Target, a Bacillota protein containing a transcriptional coactivator p15 (PC4) C-terminal domain: MKDFSYEVTERIAVISRSADGKNTLELNRISYNGRPAKLDLRRWSREPGEEPRMHKGITLTDEEAAELGSVLVENRII

Starting minibinder, 76 residues: MSKAMIALIRVFVEIWASKPGLSPRQRRRLERLLDRVERLVDEYERARGLSAAEEEEYRREIREGLSAAFRVAYGN

The two are predicted to dock like this:
Amino acid sequence: MKDFSYEVTERIAVISRSADGKNTLELNRISYNGRPAKLDLRRWSREPGEEPRMHKGITLTDEEAAELGSVLVENRII
Amino acid sequence: MSKAMIALIRVFVEIWASKPGLSPRQRRRLERLLDRVERLVDEYERARGLSAAEEEEYRREIREGLSAAFRVAYGN
Repeated sequence: MKDFSYEVTERIAVISRSADGKNTLELNRISYNGRPAKLDLRRWSREPGEEPRMHKGITLTDEEAAELGSVLVENRII
Repeated sequence: MSKAMIALIRVFVEIWASKPGLSPRQRRRLERLLDRVERLVDEYERARGLSAAEEEEYRREIREGLSAAFRVAYGN
């Protein structure tokens, strides 16, 4: 479908990966449908010879991410 | 600290370092605080054989640095 597009503009971190390496939880900056890029925490899968597939995740504004960081620190999660 | 936690800390450092609208003095203070956090994280990742007390000291210093940095960027 050409009505939906995305571009990973920055690869920030792989948060976790499955034992076979095919499934990851990743933190990236992603531009959806040509819009300014936002922080994206999301699961991905890949098979040999195929493009990676997006799965469930959440997009955060920089302000939301900044507040999340403060909350994690305040609650000693970090 | 897990690899995931370290990755999150580095993200927070990057986001907070990029906060616009800070005075030159605030920018310098923020950069010093975040540089220290990054050094502590780098030292932690390189460390081997840390005791429980040493682990907790790293976590405490990183938390303190992040808290101070957030206050500079967003609290004033």

The site spans the target's strands around Ile15 and Leu27, its helix from Asp62 to Val73, and its tail, Arg76 to Ile78. The binder meets it with helices 1 and 3. All structures and binding effects here are predictions, and none of these binders has been made or assayed.

Each round is compared with the reference, the best design so far. Residues belong to the binder unless assigned to the target.

Problem 1. Ser18 in helix 1 has no lasting contact, and Phe70 in helix 3 rests on target Ser70. What does Ser18Arg/Phe70Tyr do?

Solution. It outperforms the starting design in silico and becomes the reference. Arg18 forms a salt bridge with target Asp62, despite lying near target Arg29, which now pairs with Glu14. Tyr70 keeps the packing and adds a hydrogen bond to target Glu67. Either substitution could account for the gain.

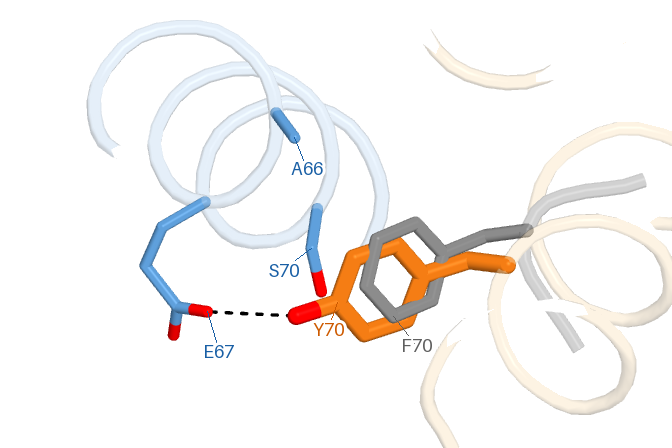
Phe70Tyr beside target Ala66, Glu67 and Ser70, with the old side chain gray, the new one orange and target residues blue. Here and below, any dashes link polar atoms that lie close in one sampled model; the text goes by what most predictions agree on, which may be fewer bonds.

Problem 2. Phe12 lies against target Gly69, Leu72 and Ile78, Arg18 pairs with target Asp62, and Tyr74 covers target Ala66. How does Phe12Leu/Arg18Lys/Tyr74Asp fare?

Solution. It is predicted to destabilize the complex severely, leaving no reliable pose. Lysine preserves the charge, so the two lost aromatic rings are the likelier causes.

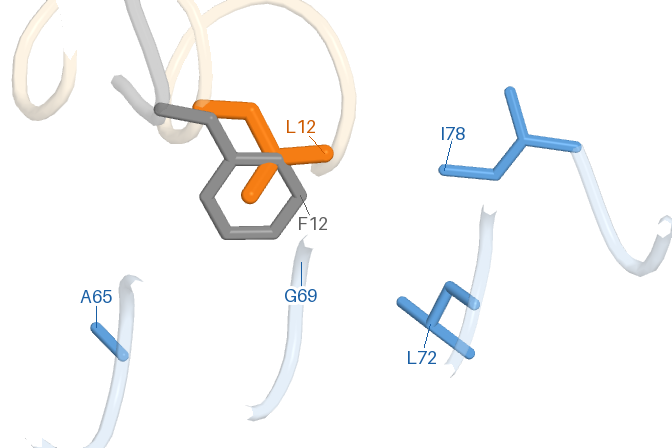
Phe12Leu with target Gly69, Leu72 and Ile78.

Problem 3. Leu8 grazes target Leu27, and Leu66 touches target Val73. Arg63 lies along target Arg76 and Ile78, hydrogen-bonding to the latter's backbone. What follows from Leu8Tyr/Arg63Lys/Leu66Tyr?

Solution. Predicted binding diminishes sharply, and the binder cannot be placed with confidence. The tyrosines may crowd the interface, or lysine may replace arginine's hydrogen bonding poorly.

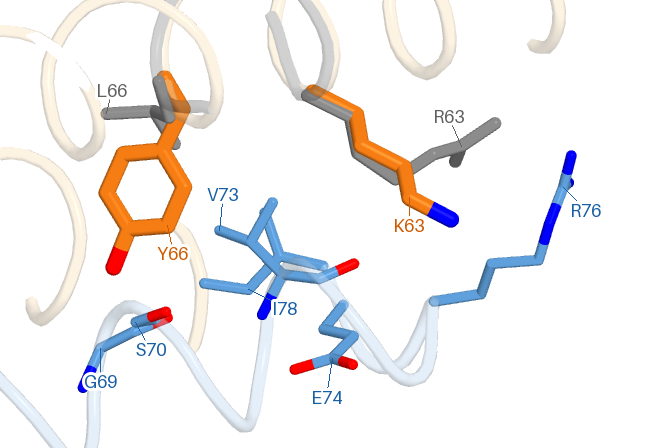
Arg63Lys/Leu66Tyr overlaid on the reference, near target Val73, Arg76 and Ile78.

Problem 4. Arg59 and Arg63 hydrogen-bond to the backbone of target Ile77 and Ile78, respectively, and Leu66 meets target Val73. What about Arg59His/Arg63His/Leu66Pro?

Solution. The variant underperforms badly in silico, with no dependable pose. Histidines may fall short of the tail, and proline may disrupt helix 3.

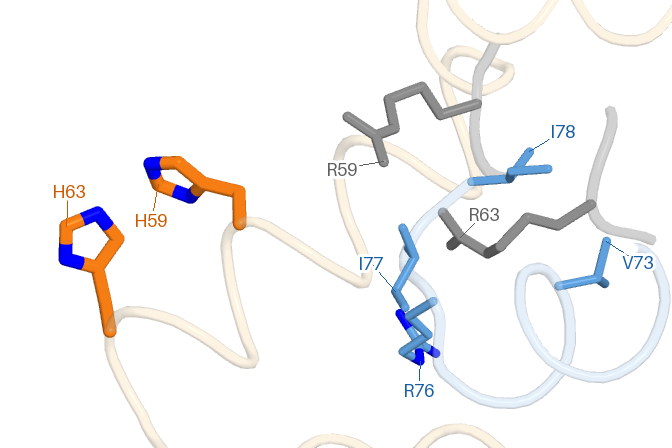
Arg59His/Arg63His overlaid on the reference, near target Arg76, Ile77 and Ile78.

Problem 5. Leu8 brushes target Leu27, while Arg63 holds the target's tail. What is the effect of Leu8Gly/Arg63Ala?

Solution. The complex is predicted to be far less stable, and its arrangement is uncertain. Alanine cannot supply arginine's side-chain hydrogen bond, and glycine may loosen helix 1.

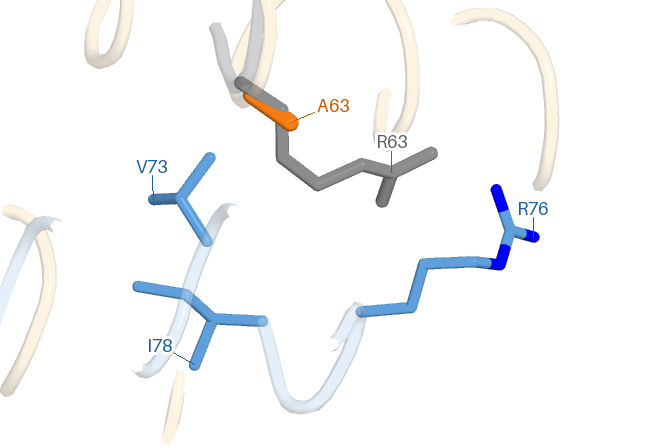
Arg63Ala with target Val73, Arg76 and Ile78.

Problem 6. Tyr74, near the end of helix 3, packs against target Ala66. How does Tyr74Glu compare?

Solution. This substitution alone is predicted to diminish binding greatly, and no convincing pose emerges. A carboxylate probably covers the alanine poorly and may be repelled by nearby target Asp62 and Glu67. The same could apply to aspartate in round 2.

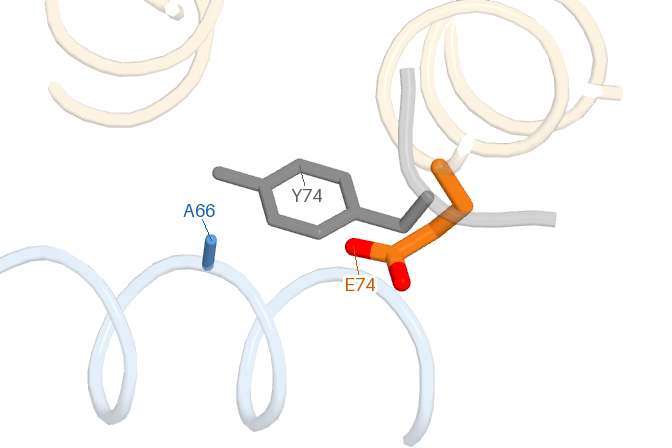
Tyr74Glu with target Ala66.

Problem 7. Leu8 just reaches target Leu27, and Arg18 forms a salt bridge with target Asp62. What does Leu8Ala/Arg18Pro do?

Solution. It falls far below the reference in silico, without a trustworthy pose. Proline removes the charge and may distort the end of helix 1. Leu8 could also matter, but it has changed only alongside other residues.

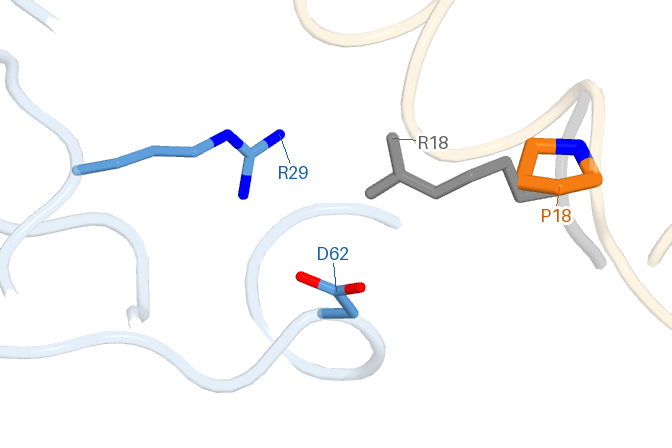
Arg18Pro overlaid on the reference, near target Arg29 and Asp62.

Problem 8. Trp16 in helix 1 covers target Ala66 and Gly69 and hydrogen-bonds to that alanine's backbone. What happens with Trp16Tyr?

Solution. It is predicted to stabilize the complex and is carried forward. Tyr16 keeps both interactions with target Ala66 but leaves target Gly69. Arg59 gains a hydrogen bond to the backbone of target Ile78, Arg63 meets target Val73, and Tyr70 meets target Ala66. The smaller ring may let helix 3 settle closer.

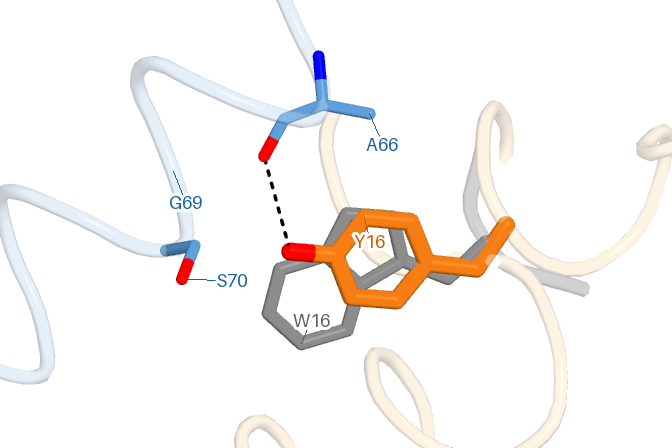
Trp16Tyr with target Ala66, Gly69 and Ser70.

Problem 9. Met5 rests on target Ile78, and Ser67 skims target Val73. Glu14 pairs with target Arg29 but sits near target Glu10. How does Met5Leu/Glu14Leu/Ser67Ala fare?

Solution. The trio is predicted to boost binding and becomes the reference. Leu5 and Ala67 keep their predecessors' contacts, while Leu14 lightly touches target Ile12. Ala7 and Leu8 now pack against target Ile15, and Val11 shifts from target Ile12 and Leu39 to target Leu27. Relief of the glutamate repulsion and this repacking may outweigh the lost salt bridge, though no single substitution can be credited.

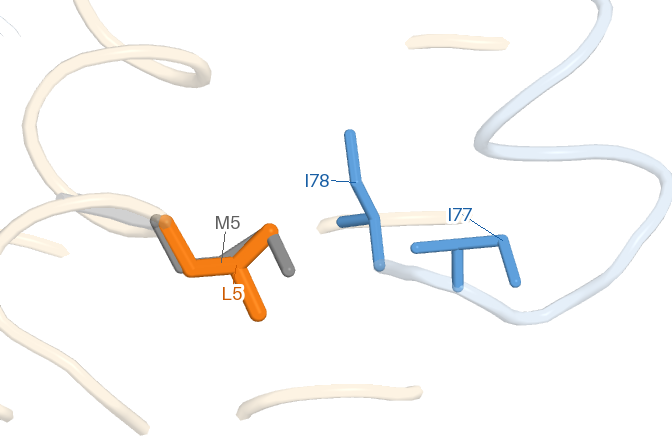
Met5Leu near target Ile77 and Ile78, with the earlier binder overlaid on the new pose.

Problem 10. Ile15 sits on target Ala66, and Leu66 on target Val73 and Ile78. What follows from Ile15Gln/Leu66Glu?

Solution. A large loss of binding is predicted, with no credible pose. Both substitutions put polar groups against nonpolar surface, probably giving up water without finding partners.

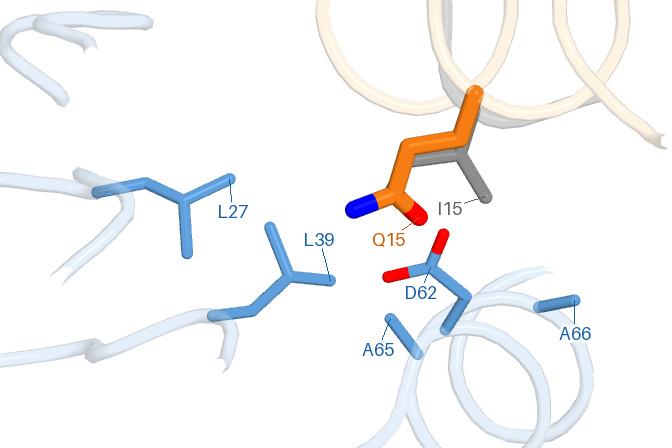
Ile15Gln overlaid on the reference, near target Leu27, Leu39 and Ala66.

Problem 11. Asp35 in helix 2 makes no steady contact with the target. What does Asp35Arg do?

Solution. It underperforms in silico and is dropped. Arg35 also stays clear of the target, so contacts do not explain the loss.

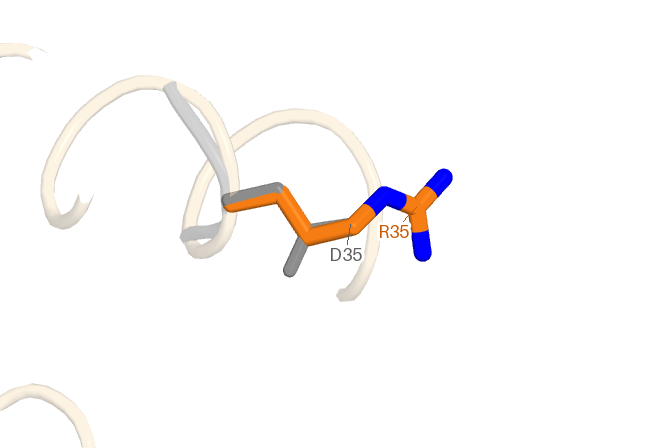
Asp35Arg, with no target residue close enough to draw.

Problem 12. Val11 in helix 1 packs against target Leu27. How does Val11Ala compare?

Solution. Predicted binding is essentially unchanged, and the reference keeps valine. Ala11 only grazes target Ile12, Ala13 and Leu27. Ile15 gains contact with target Leu39, and Arg18 with target Arg29. Meanwhile, Phe12 leaves target Leu68, and Tyr16 loses a hydrogen bond to the backbone of target Ser70. These shifts appear to cancel.

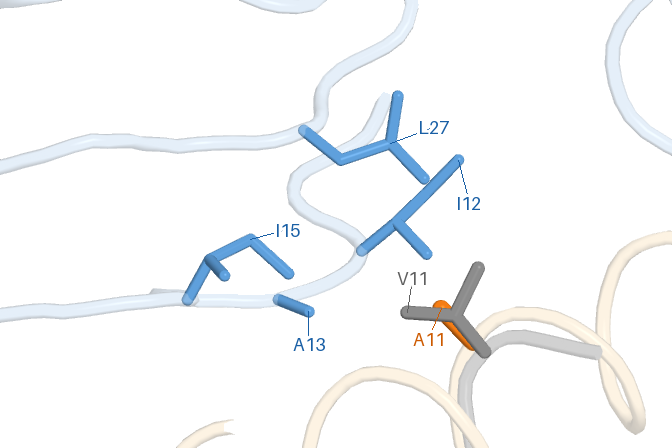
Val11Ala with target Ile12, Ala13, Ile15 and Leu27.

Problem 13. Leu5, early in helix 1, touches target Ile78. What is the effect of Leu5Trp?

Solution. Strong destabilization is predicted, and the pose becomes unreliable. Methionine and leucine both fit here, so the rigid indole is probably too bulky.

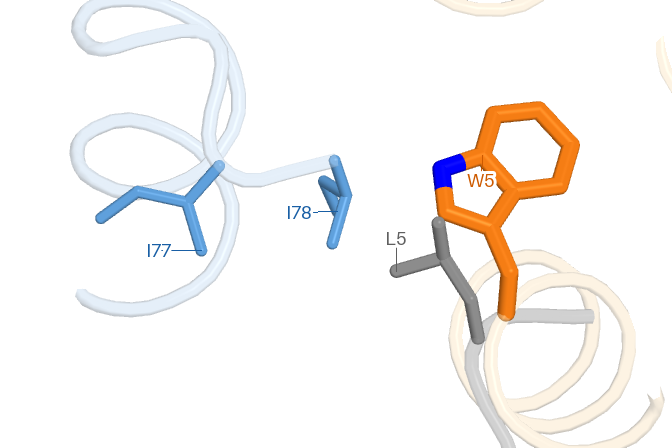
Leu5Trp with target Ile77 and Ile78.

Problem 14. Leu66 lies against target Val73 and Ile78. What about Leu66Trp?

Solution. It underperforms by a wide margin in silico, with no well-defined pose. Together with the variants carrying tyrosine, proline or glutamate here, this suggests a snug space suited to a medium-sized, nonpolar, helix-friendly residue.

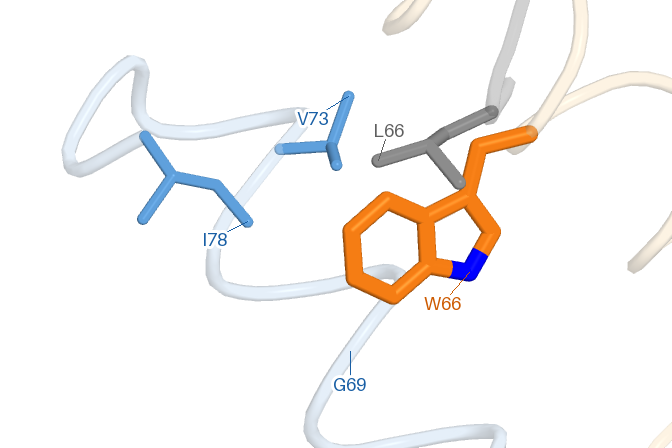
Leu66Trp with target Gly69, Val73 and Ile78.

Problem 15. Tyr16 covers target Ala66 and hydrogen-bonds to the backbone of target Ala66 and Ser70. How does Tyr16Val fare?

Solution. It is predicted to diminish binding drastically, leaving the placement in doubt. Valine lacks the reach and hydrogen-bond donor that tryptophan and tyrosine share, which likely explains the difference.

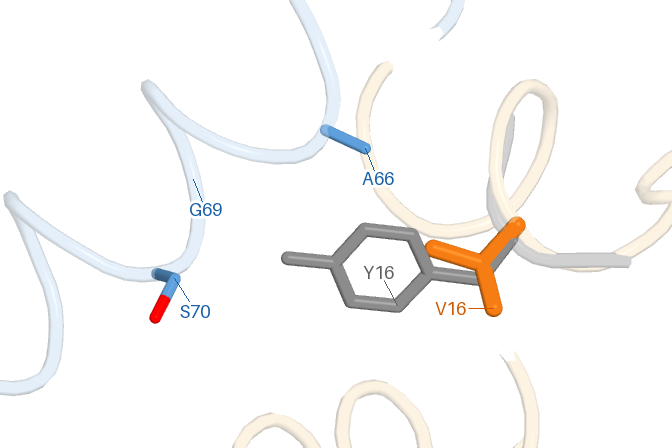
Tyr16Val overlaid on the reference, near target Ala66, Gly69 and Ser70.

Problem 16. Leu30 in helix 2 has no lasting contact with the target. What happens with Leu30Val?

Solution. The variant outperforms the reference in silico and replaces it. Val30 makes no steady contact either, so the interface offers no explanation. An effect on the binder's own packing is possible.

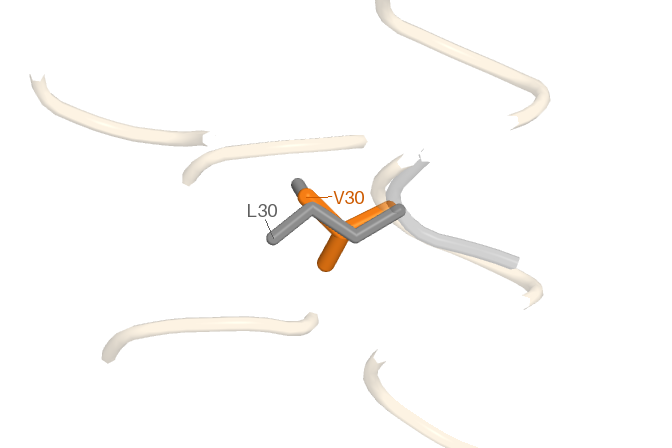
Leu30Val, with no target residue close enough to draw.

Problem 17. Asp35 lies away from the target, while Tyr70 packs against target Ala66 and Ser70 and hydrogen-bonds to target Glu67. What does Asp35Arg/Tyr70Phe do?

Solution. It is predicted to destabilize the complex markedly and is not kept. Arg35 remains out of contact, and Phe70 retains the packing but loses the hydrogen bond. Asp35Arg alone cost less in round 11, so the missing hydroxyl probably contributes, although the reference has since changed.

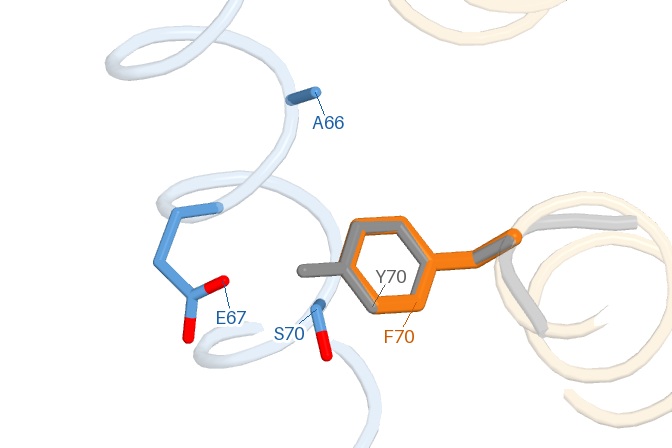
Tyr70Phe with target Ala66, Glu67 and Ser70.

The best design overall comes from round 16 and carries Met5Leu/Glu14Leu/Trp16Tyr/Ser18Arg/Leu30Val/Ser67Ala/Phe70Tyr. It far outperforms the start in silico, and its interface is modelled with confidence.

Final sequence: MSKALIALIRVFVLIYARKPGLSPRQRRRVERLLDRVERLVDEYERARGLSAAEEEEYRREIREGLAAAYRVAYGN

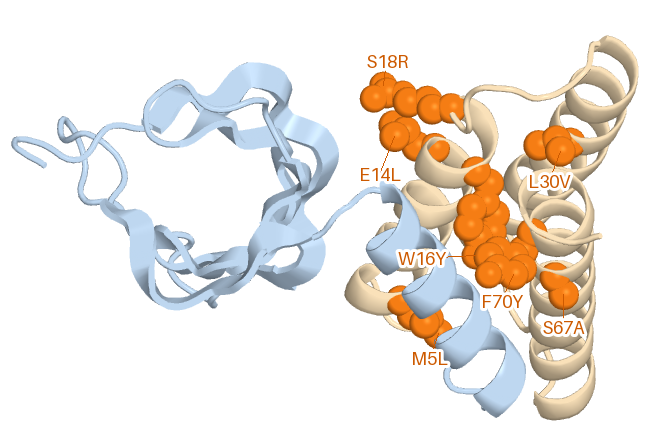
The final complex, with the target pale blue, the binder pale orange and side chains that differ from the start as orange spheres.

The predictions favor close nonpolar packing bordered by hydrogen bonds. Around target Leu72, Val73 and Ile78, that means Phe12, Ile9 and medium-sized aliphatic residues at binder positions 5 and 66. Ala4, Ala7 and Leu8 cover target Ile15, and position 11 accepts valine or alanine. Target Ala66 is enclosed by the binder's Ile15 and three tyrosines: Tyr16 bonds to the target's helix backbone, Tyr70 bonds to target Glu67, and Tyr74 supplies packing.

At the edges, Arg59 and Arg63 hold the backbone of the target's tail, and Arg18 forms a salt bridge, in the final model with target Glu10 instead of Asp62. These arginines look worth keeping, although none was changed alone.

Single substitutions argue against tryptophan at binder positions 5 and 66, valine at 16, glutamate at 74 and, less strongly, arginine at 35. Combined substitutions add more tentative warnings against prolines in the contact helices and polar side chains at positions 15 and 66.